The target is [Ribosomal protein bS18]-alanine N-acetyltransferase from Gammaproteobacteria.

Target sequence: MTPLITTSDTINFRSIQDTDLEQVNAVEQRSAEHPWRKAHFADSLKSGYICELAEINGTPVGHCVMMAAAGEASILILTIDKLHQRQGIGRQLLQHMTQKATQSNCNTLLLEVRKSNNKAFNLYLHEGFSEIGIRKNYYPMGNGWEDAIVMAMELGYDDFN

Starting minibinder sequence: MKEYERRLPAPDLQRLRLAKRLYLLMIRRGFPPKEIEDQYETIEEAAEDYAEKYGFDAEEMLF

In silico complex, binder last:
Amino acid sequence: MTPLITTSDTINFRSIQDTDLEQVNAVEQRSAEHPWRKAHFADSLKSGYICELAEINGTPVGHCVMMAAAGEASILILTIDKLHQRQGIGRQLLQHMTQKATQSNCNTLLLEVRKSNNKAFNLYLHEGFSEIGIRKNYYPMGNGWEDAIVMAMELGYDDFN
Amino acid sequence: MKEYERRLPAPDLQRLRLAKRLYLLMIRRGFPPKEIEDQYETIEEAAEDYAEKYGFDAEEMLF
């Protein structure tokens, strides 16, 4: 019996604390192709960014860091543990962050994704994001650079307000 | 309300609206002129695609 196969397992979401940083960094290092360093997570906490952890049975399975200001939320990093992929964790974490952005009075959720990261791009499209721009030569890649696709989603309707 | 705003599918209308909002934001925050120009070109490309696909005048979808 393997709970990693069932979508009925409960994913718990909570704020990242300083005491989580070793585990968050471990998930990041094994899972991301271009991982953040532990200091980036610590700086995010100090800056008051919205830093959320996804857990199954107390085990970290993903994390997200988001900045919210002036009605706009920006996802800075979203990482799913390589050991727990294909269980809908990315979709549920993104939906959780969408709720957090709405609760922070944001009407727009933005992110940037490497042009080559088709998996993340397709996840965002399926969750209602639109490709709205390109930032040329934005990400380092070996001896050169890679474009970023800018994606965004409206959070609620207020054209009449 | 312009005709394209009534007739574009919701995802295409969202794309156009948010691309324009990003352009205005980049101007307000003082992004490098080349990046602002690239964003305007993105809006133009989307408008041209929708004009061809749905039969609109591309210039009506610009600012």

All structures and binding outcomes here are computed predictions, and none has been checked by experiment.

## Round 1: R17H

With R17H in place, the binder was predicted to engage the target less well than the starting design, the first baseline. Arg17, on the binder's second helix, had formed a salt bridge with target Glu154. Histidine, which is shorter and mostly uncharged, made no lasting contact.

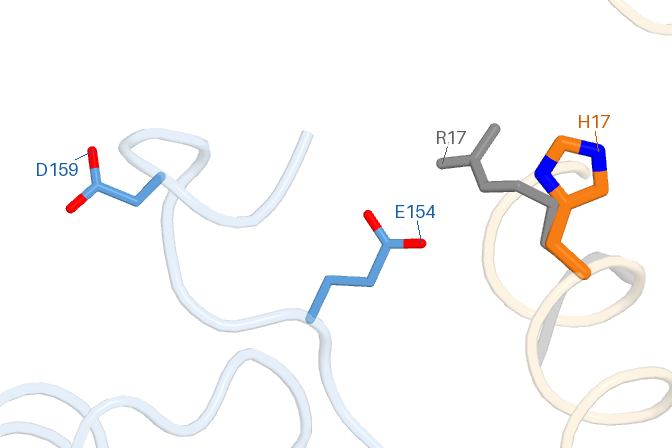
R17H beside target Glu154 and Asp159, with the old side chain in gray, the new one in orange and target residues in blue. Here and below, any dashes link polar atoms that lie close in one sampled model; the text goes by what most predictions agree on, which may be fewer bonds.

## Round 2: L22K

Adopting L22K was expected to leave the target far more weakly held. Leu22, also on helix 2, had rested against target Ile132, and the lysine variant could not be placed reliably. Setting a charge against that hydrophobic side chain was probably costly.

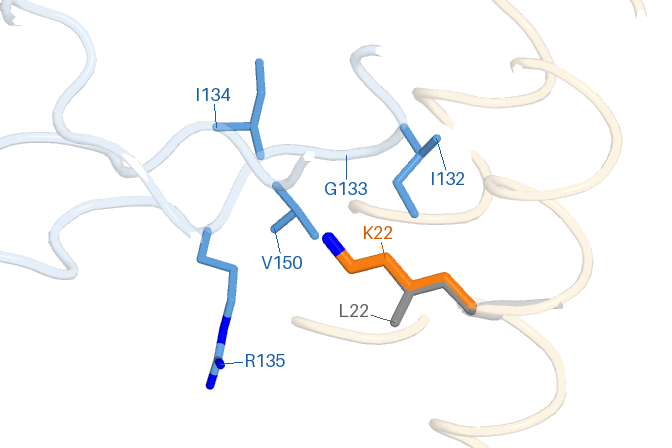
L22K laid onto the baseline's pose, near target Ile132, Arg135 and Val150.

## Round 3: L18Y

The L18Y mutation badly hurt predicted binding. From helix 2, Leu18 had nestled among target Ile132, Ala152, Met153 and Glu154. No convincing complex emerged with tyrosine, suggesting that its ring was too large for the space.

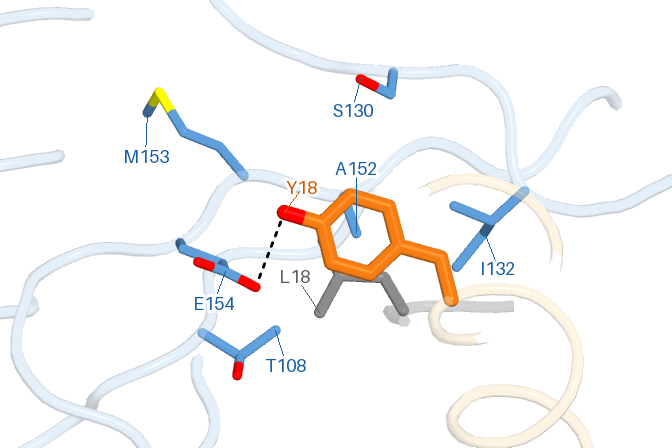
L18Y among target Ile132, Ala152, Met153 and Glu154.

## Round 4: Q39W

Binding was modelled for Q39W and came out far worse. Gln39, on the binder's third helix, had hydrogen-bonded to the backbone of target Ile132. Tryptophan left the binder's position uncertain, perhaps because its rigid double ring could not fit where that bond had been.

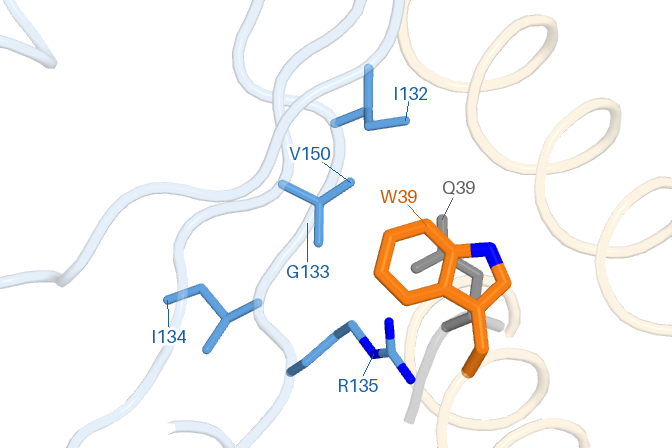
Q39W alongside target Ile132, Gly133 and Val150.

## Round 5: Q14A

With Q14A, predicted engagement was about as good as the baseline's. Gln14 on helix 2 had hydrogen-bonded to target Ser130 and the backbones of Gly128 and Glu154, while lying against Met153 and Glu154. Alanine only grazed Glu154, and binder Ala19 lost touch with target Ile132.

Gains elsewhere may have compensated: binder Arg21 bonded to the backbone of target Asn107, and binder Leu25 and Arg28 reached target Glu72. The mutation was not kept.

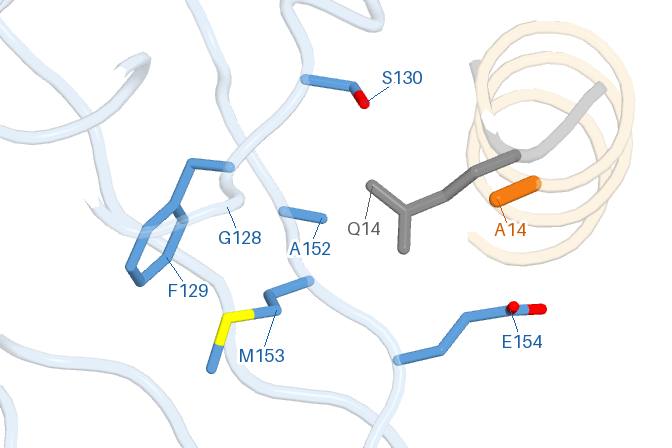
Q14A near target Gly128, Ser130, Met153 and Glu154.

## Round 6: A46M

Adopting A46M gave a tighter predicted hold on the target. Ala46 on helix 3 had made no steady contact, whereas methionine reached target Ile132, plausibly burying more of its hydrophobic surface.

Binder Arg21 also settled against target Thr108, and target Glu72 gained packing from binder Leu25 and a salt bridge from Arg28, although binder Gln14 lost its hydrogen bonds. This variant became the baseline.

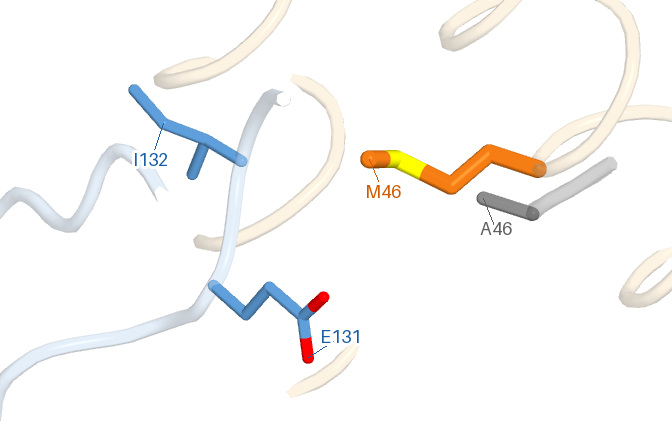
A46M beside target Glu131 and Ile132.

## Round 7: Q14Y and R28Y

Together, Q14Y and R28Y severely hurt computed binding. On helix 2, Gln14 had by now only brushed target Glu154, while Arg28 had paired with target Glu72. Removing that charge pair is a plausible cause, but the variant had no dependable bound structure and the two mutations cannot be judged separately.

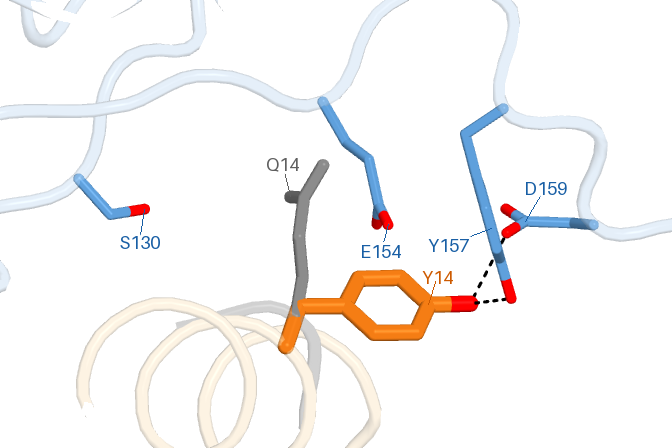
Q14Y near target Ser130, Glu154 and Tyr157.

## Round 8: R21A

Binding was computed for R21A, which weakened it. Arg21 on helix 2 had both leaned on and hydrogen-bonded to target Thr108, and had formed a salt bridge with target Glu154. Alanine, lacking the reach and the charge, kept none of this.

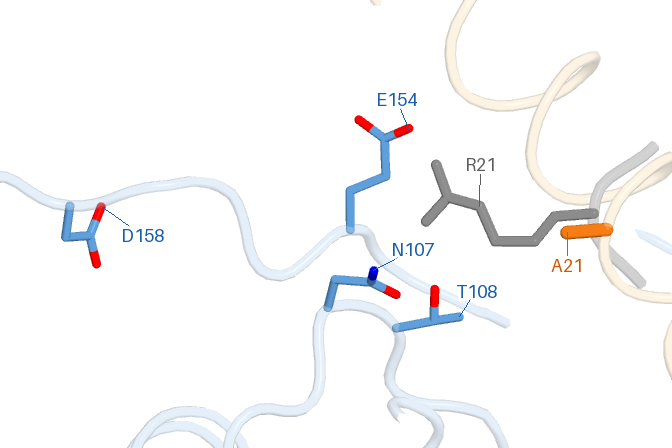
R21A facing target Asn107, Thr108 and Glu154.

## Round 9: L18P and R29H

With L18P and R29H in place, predicted engagement fell far below the baseline's. Binder Leu18 had fitted against target Ile132, Ala152 and Met153, and Arg29, further along helix 2, had made a salt bridge with target Glu72. The variant found no clear seat on the target. Proline can disrupt a helix and histidine gives up most of the charge, so either could have contributed.

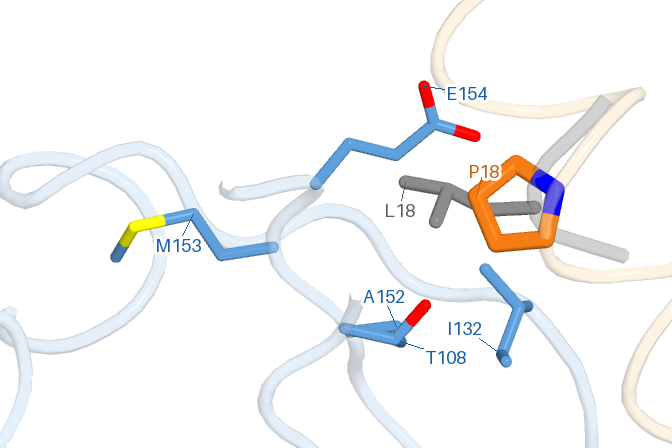
L18P beside target Ile132, Ala152 and Met153.

## Round 10: L18N and T42M

A binder carrying L18N and T42M was expected to hold the target much more weakly. Asparagine put a polar amide in place of binder Leu18's hydrophobic side chain, while methionine added bulk on helix 3, where Thr42 had skimmed target Ile132 and Gly133. No trustworthy complex resulted. Losing the leucine may have been enough, though T42M was never tried alone.

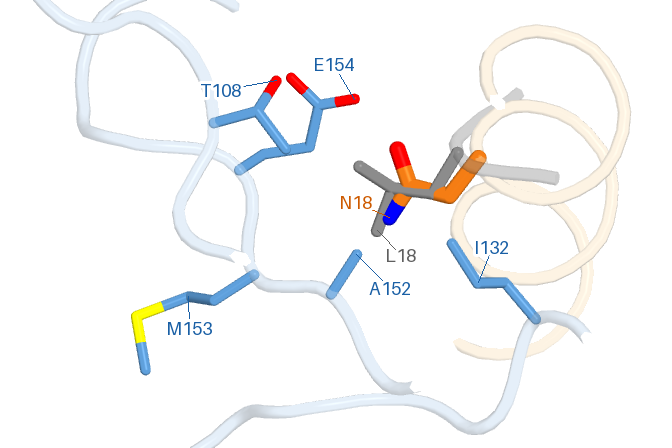
L18N among target Ile132, Ala152 and Met153.

## Round 11: A19Y

The A19Y mutation sharply reduced predicted binding. Ala19 on helix 2 had sat directly against target Ile132. The variant could not be positioned with confidence, probably because a gap suited to a methyl group had no room for a ring.

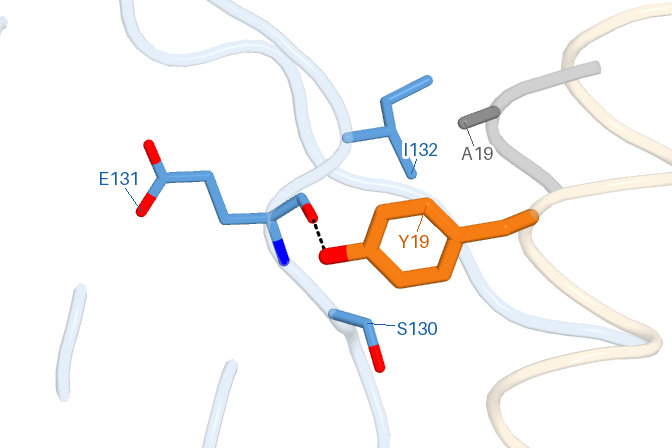
A19Y next to target Ser130, Glu131 and Ile132.

## Round 12: L22M and Q39Y

Binding was modelled for L22M with Q39Y, and the pair hurt it. Binder Met22 kept leucine's contacts with target Ile132 and Val150 and added Leu110. Binder Tyr39 preserved the hydrogen bond to the target's Ile132 backbone and lay against Gly133 and Val150. Binder Phe31 and Thr42 also gained packing, so the contacts do not explain the decline.

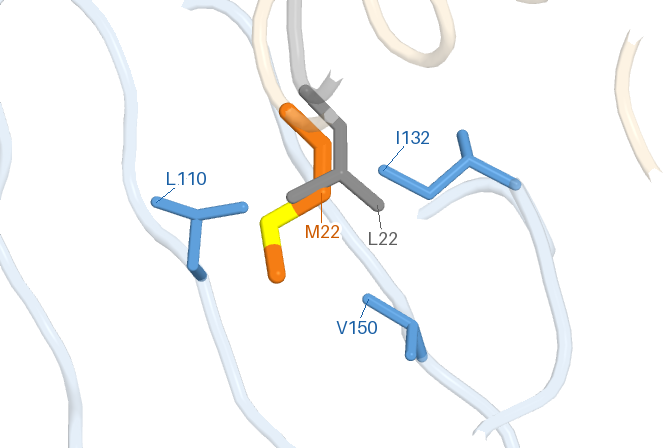
L22M near target Leu110, Ile132 and Val150.

## Round 13: F31M

With F31M, the binder was predicted to engage the target less well than the baseline. Phe31, in the loop between the binder's second and third helices, had made only glancing contact with target Arg135. Methionine did the same, leaving the cause unclear.

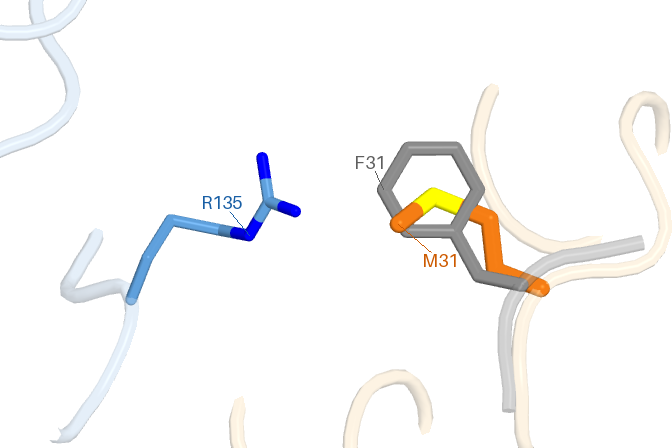
F31M beside target Arg135.

## Round 14: R21K and F31Y

Adopting R21K and F31Y was expected to leave the target held about as tightly. Binder Lys21 hydrogen-bonded to target Asn107 and Thr108 but lacked arginine's salt bridge with Glu154, while binder Tyr31 rested more fully on target Arg135. Loss and gain may have cancelled, and neither mutation was carried forward.

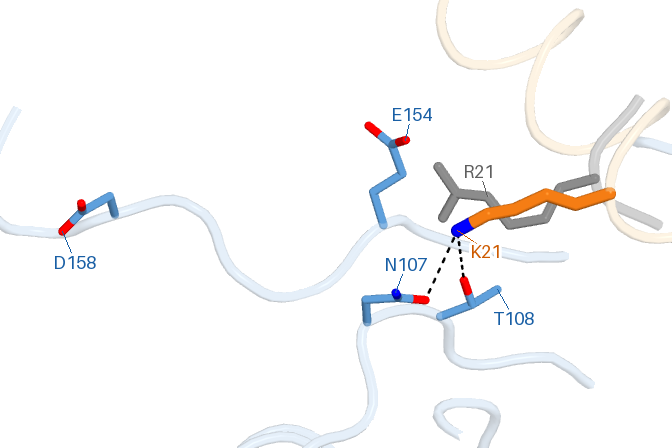
R21K facing target Asn107, Thr108 and Glu154.

## Round 15: E35H

The E35H mutation greatly hurt modelled binding. Glu35 on helix 3 had formed a salt bridge with target Arg135, whereas histidine lay against target Tyr138. Binder Leu18 also lost its packing with target Met153, as did binder Arg21 with target Thr108. New contacts, including those from binder Asp38 and Glu41 to target Lys136, apparently could not make up for the missing charge pair and looser fit.

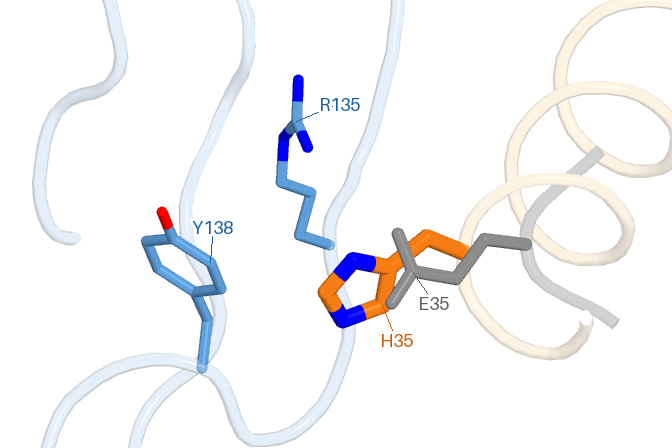
E35H near target Arg135 and Tyr138.

## Round 16: L25I

Binding was computed for L25I, which improved it. Both side chains reached from helix 2 to lie against target Glu72, so the visible gains were elsewhere. Binder Gln14 regained its hydrogen bond to target Ser130, binder Arg17 recovered its salt bridge with target Glu154, and binder Phe31 settled onto target Arg135.

Isoleucine branches closer to the backbone and may have subtly reseated the helix. L25I joined A46M in the baseline.

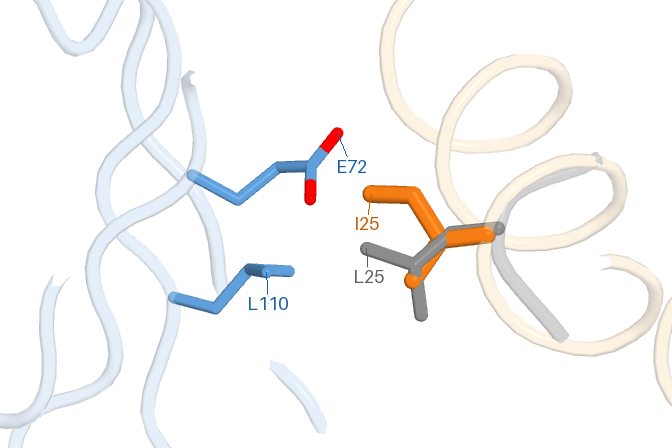
L25I beside target Glu72 and Leu110.

## Round 17: Q14R and L22Y

With Q14R and L22Y in place, predicted engagement was better than the baseline's. Binder Tyr22 retained contact with target Ile132 and Val150 and extended to Leu110. Binder Arg14 stayed against target Glu154 without glutamine's bond to Ser130, and binder Leu18 lost contact with target Ile132.

Broader hydrophobic coverage by the ring is a possible reason, but Met22 had reached the same residues in a weaker variant, and neither mutation here was tested alone. Both entered the baseline.

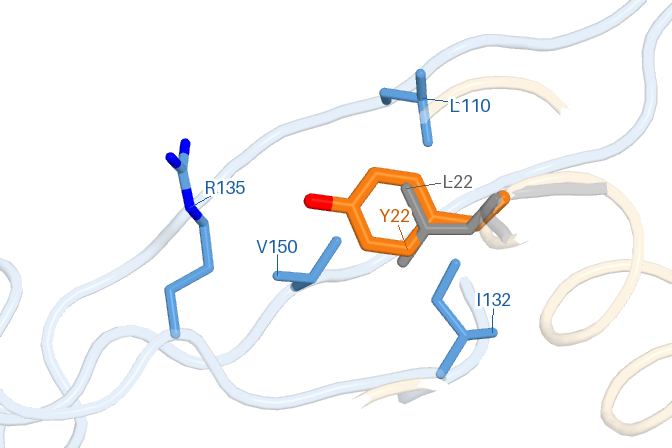
L22Y among target Leu110, Ile132 and Val150.

## Round 18: D38N

Adopting D38N left the predicted hold about the same. Asp38 on helix 3 had formed a salt bridge with target Lys136, which asparagine hardly touched. Binder Lys34 also no longer sat close to that lysine, so reduced repulsion may have offset the lost attraction. The baseline kept Asp38.

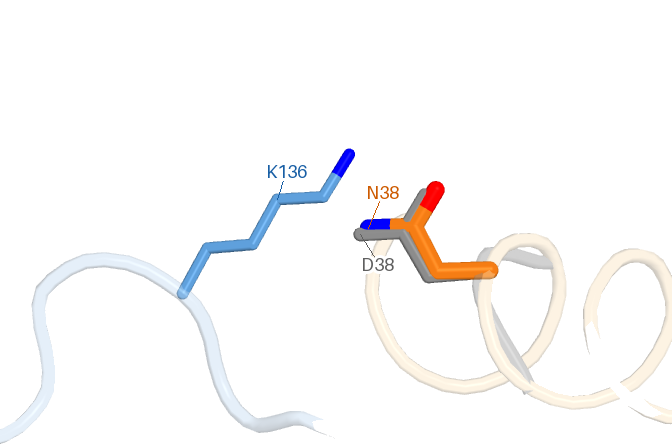
D38N next to target Lys136.

## Round 19: L18Y

The L18Y mutation, tried on the updated baseline, again badly hurt predicted binding. Binder Leu18 had remained tucked against target Ala152, Met153 and Glu154, and tyrosine once more gave no credible complex. The surrounding mutations had apparently made no room for a ring.

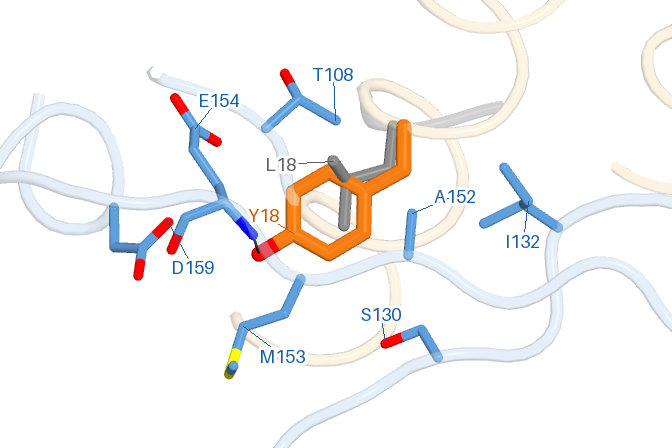
L18Y near target Ala152, Met153 and Glu154.

## The best design

The round 17 design, carrying Q14R, L22Y, L25I and A46M, was the best overall. Its predicted binding was far better than the starting design's, and its interface was modelled with confidence.

Final sequence: MKEYERRLPAPDLRRLRLAKRYYLIMIRRGFPPKEIEDQYETIEEMAEDYAEKYGFDAEEMLF

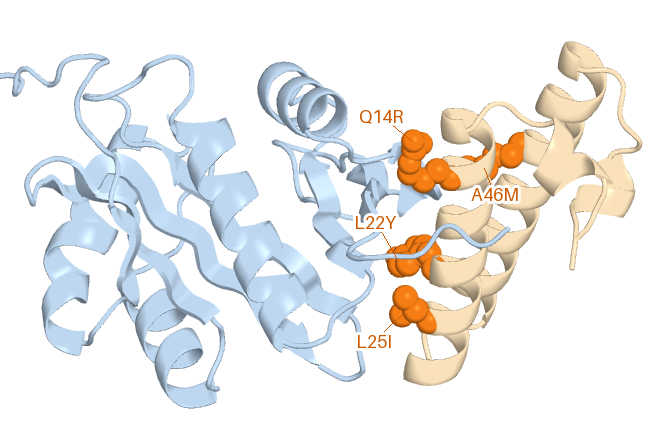
The whole final complex, with the target in pale blue, the binder in pale orange and side chains that differ from the start as orange spheres.

## What this target wants

The predictions favor two helices that cover the exposed hydrophobic face of the target's strands, around Ile132, with carefully sized side chains. On the binder, that means leucine at 18, a small residue such as alanine at 19, isoleucine at 25 and methionine at 46. Position 22 suits leucine or, at least alongside Arg14, tyrosine. Gln39 adds a hydrogen bond to the target backbone.

Around that center, the predictions favor complementary charges. Binder Arg17 and Arg21 face target Glu154, binder Arg28 and Arg29 face target Glu72, and binder Glu35 faces target Arg135. Single mutations support the importance of positions 17, 21 and especially 35, whereas 14 tolerated alanine and 38 tolerated asparagine.

The changes to avoid, judging by predicted binding, are bulky rings at binder positions 18 and 19, lysine at 22, methionine in place of Phe31, tryptophan at 39, and removal of the charge at 17, 21 or 35.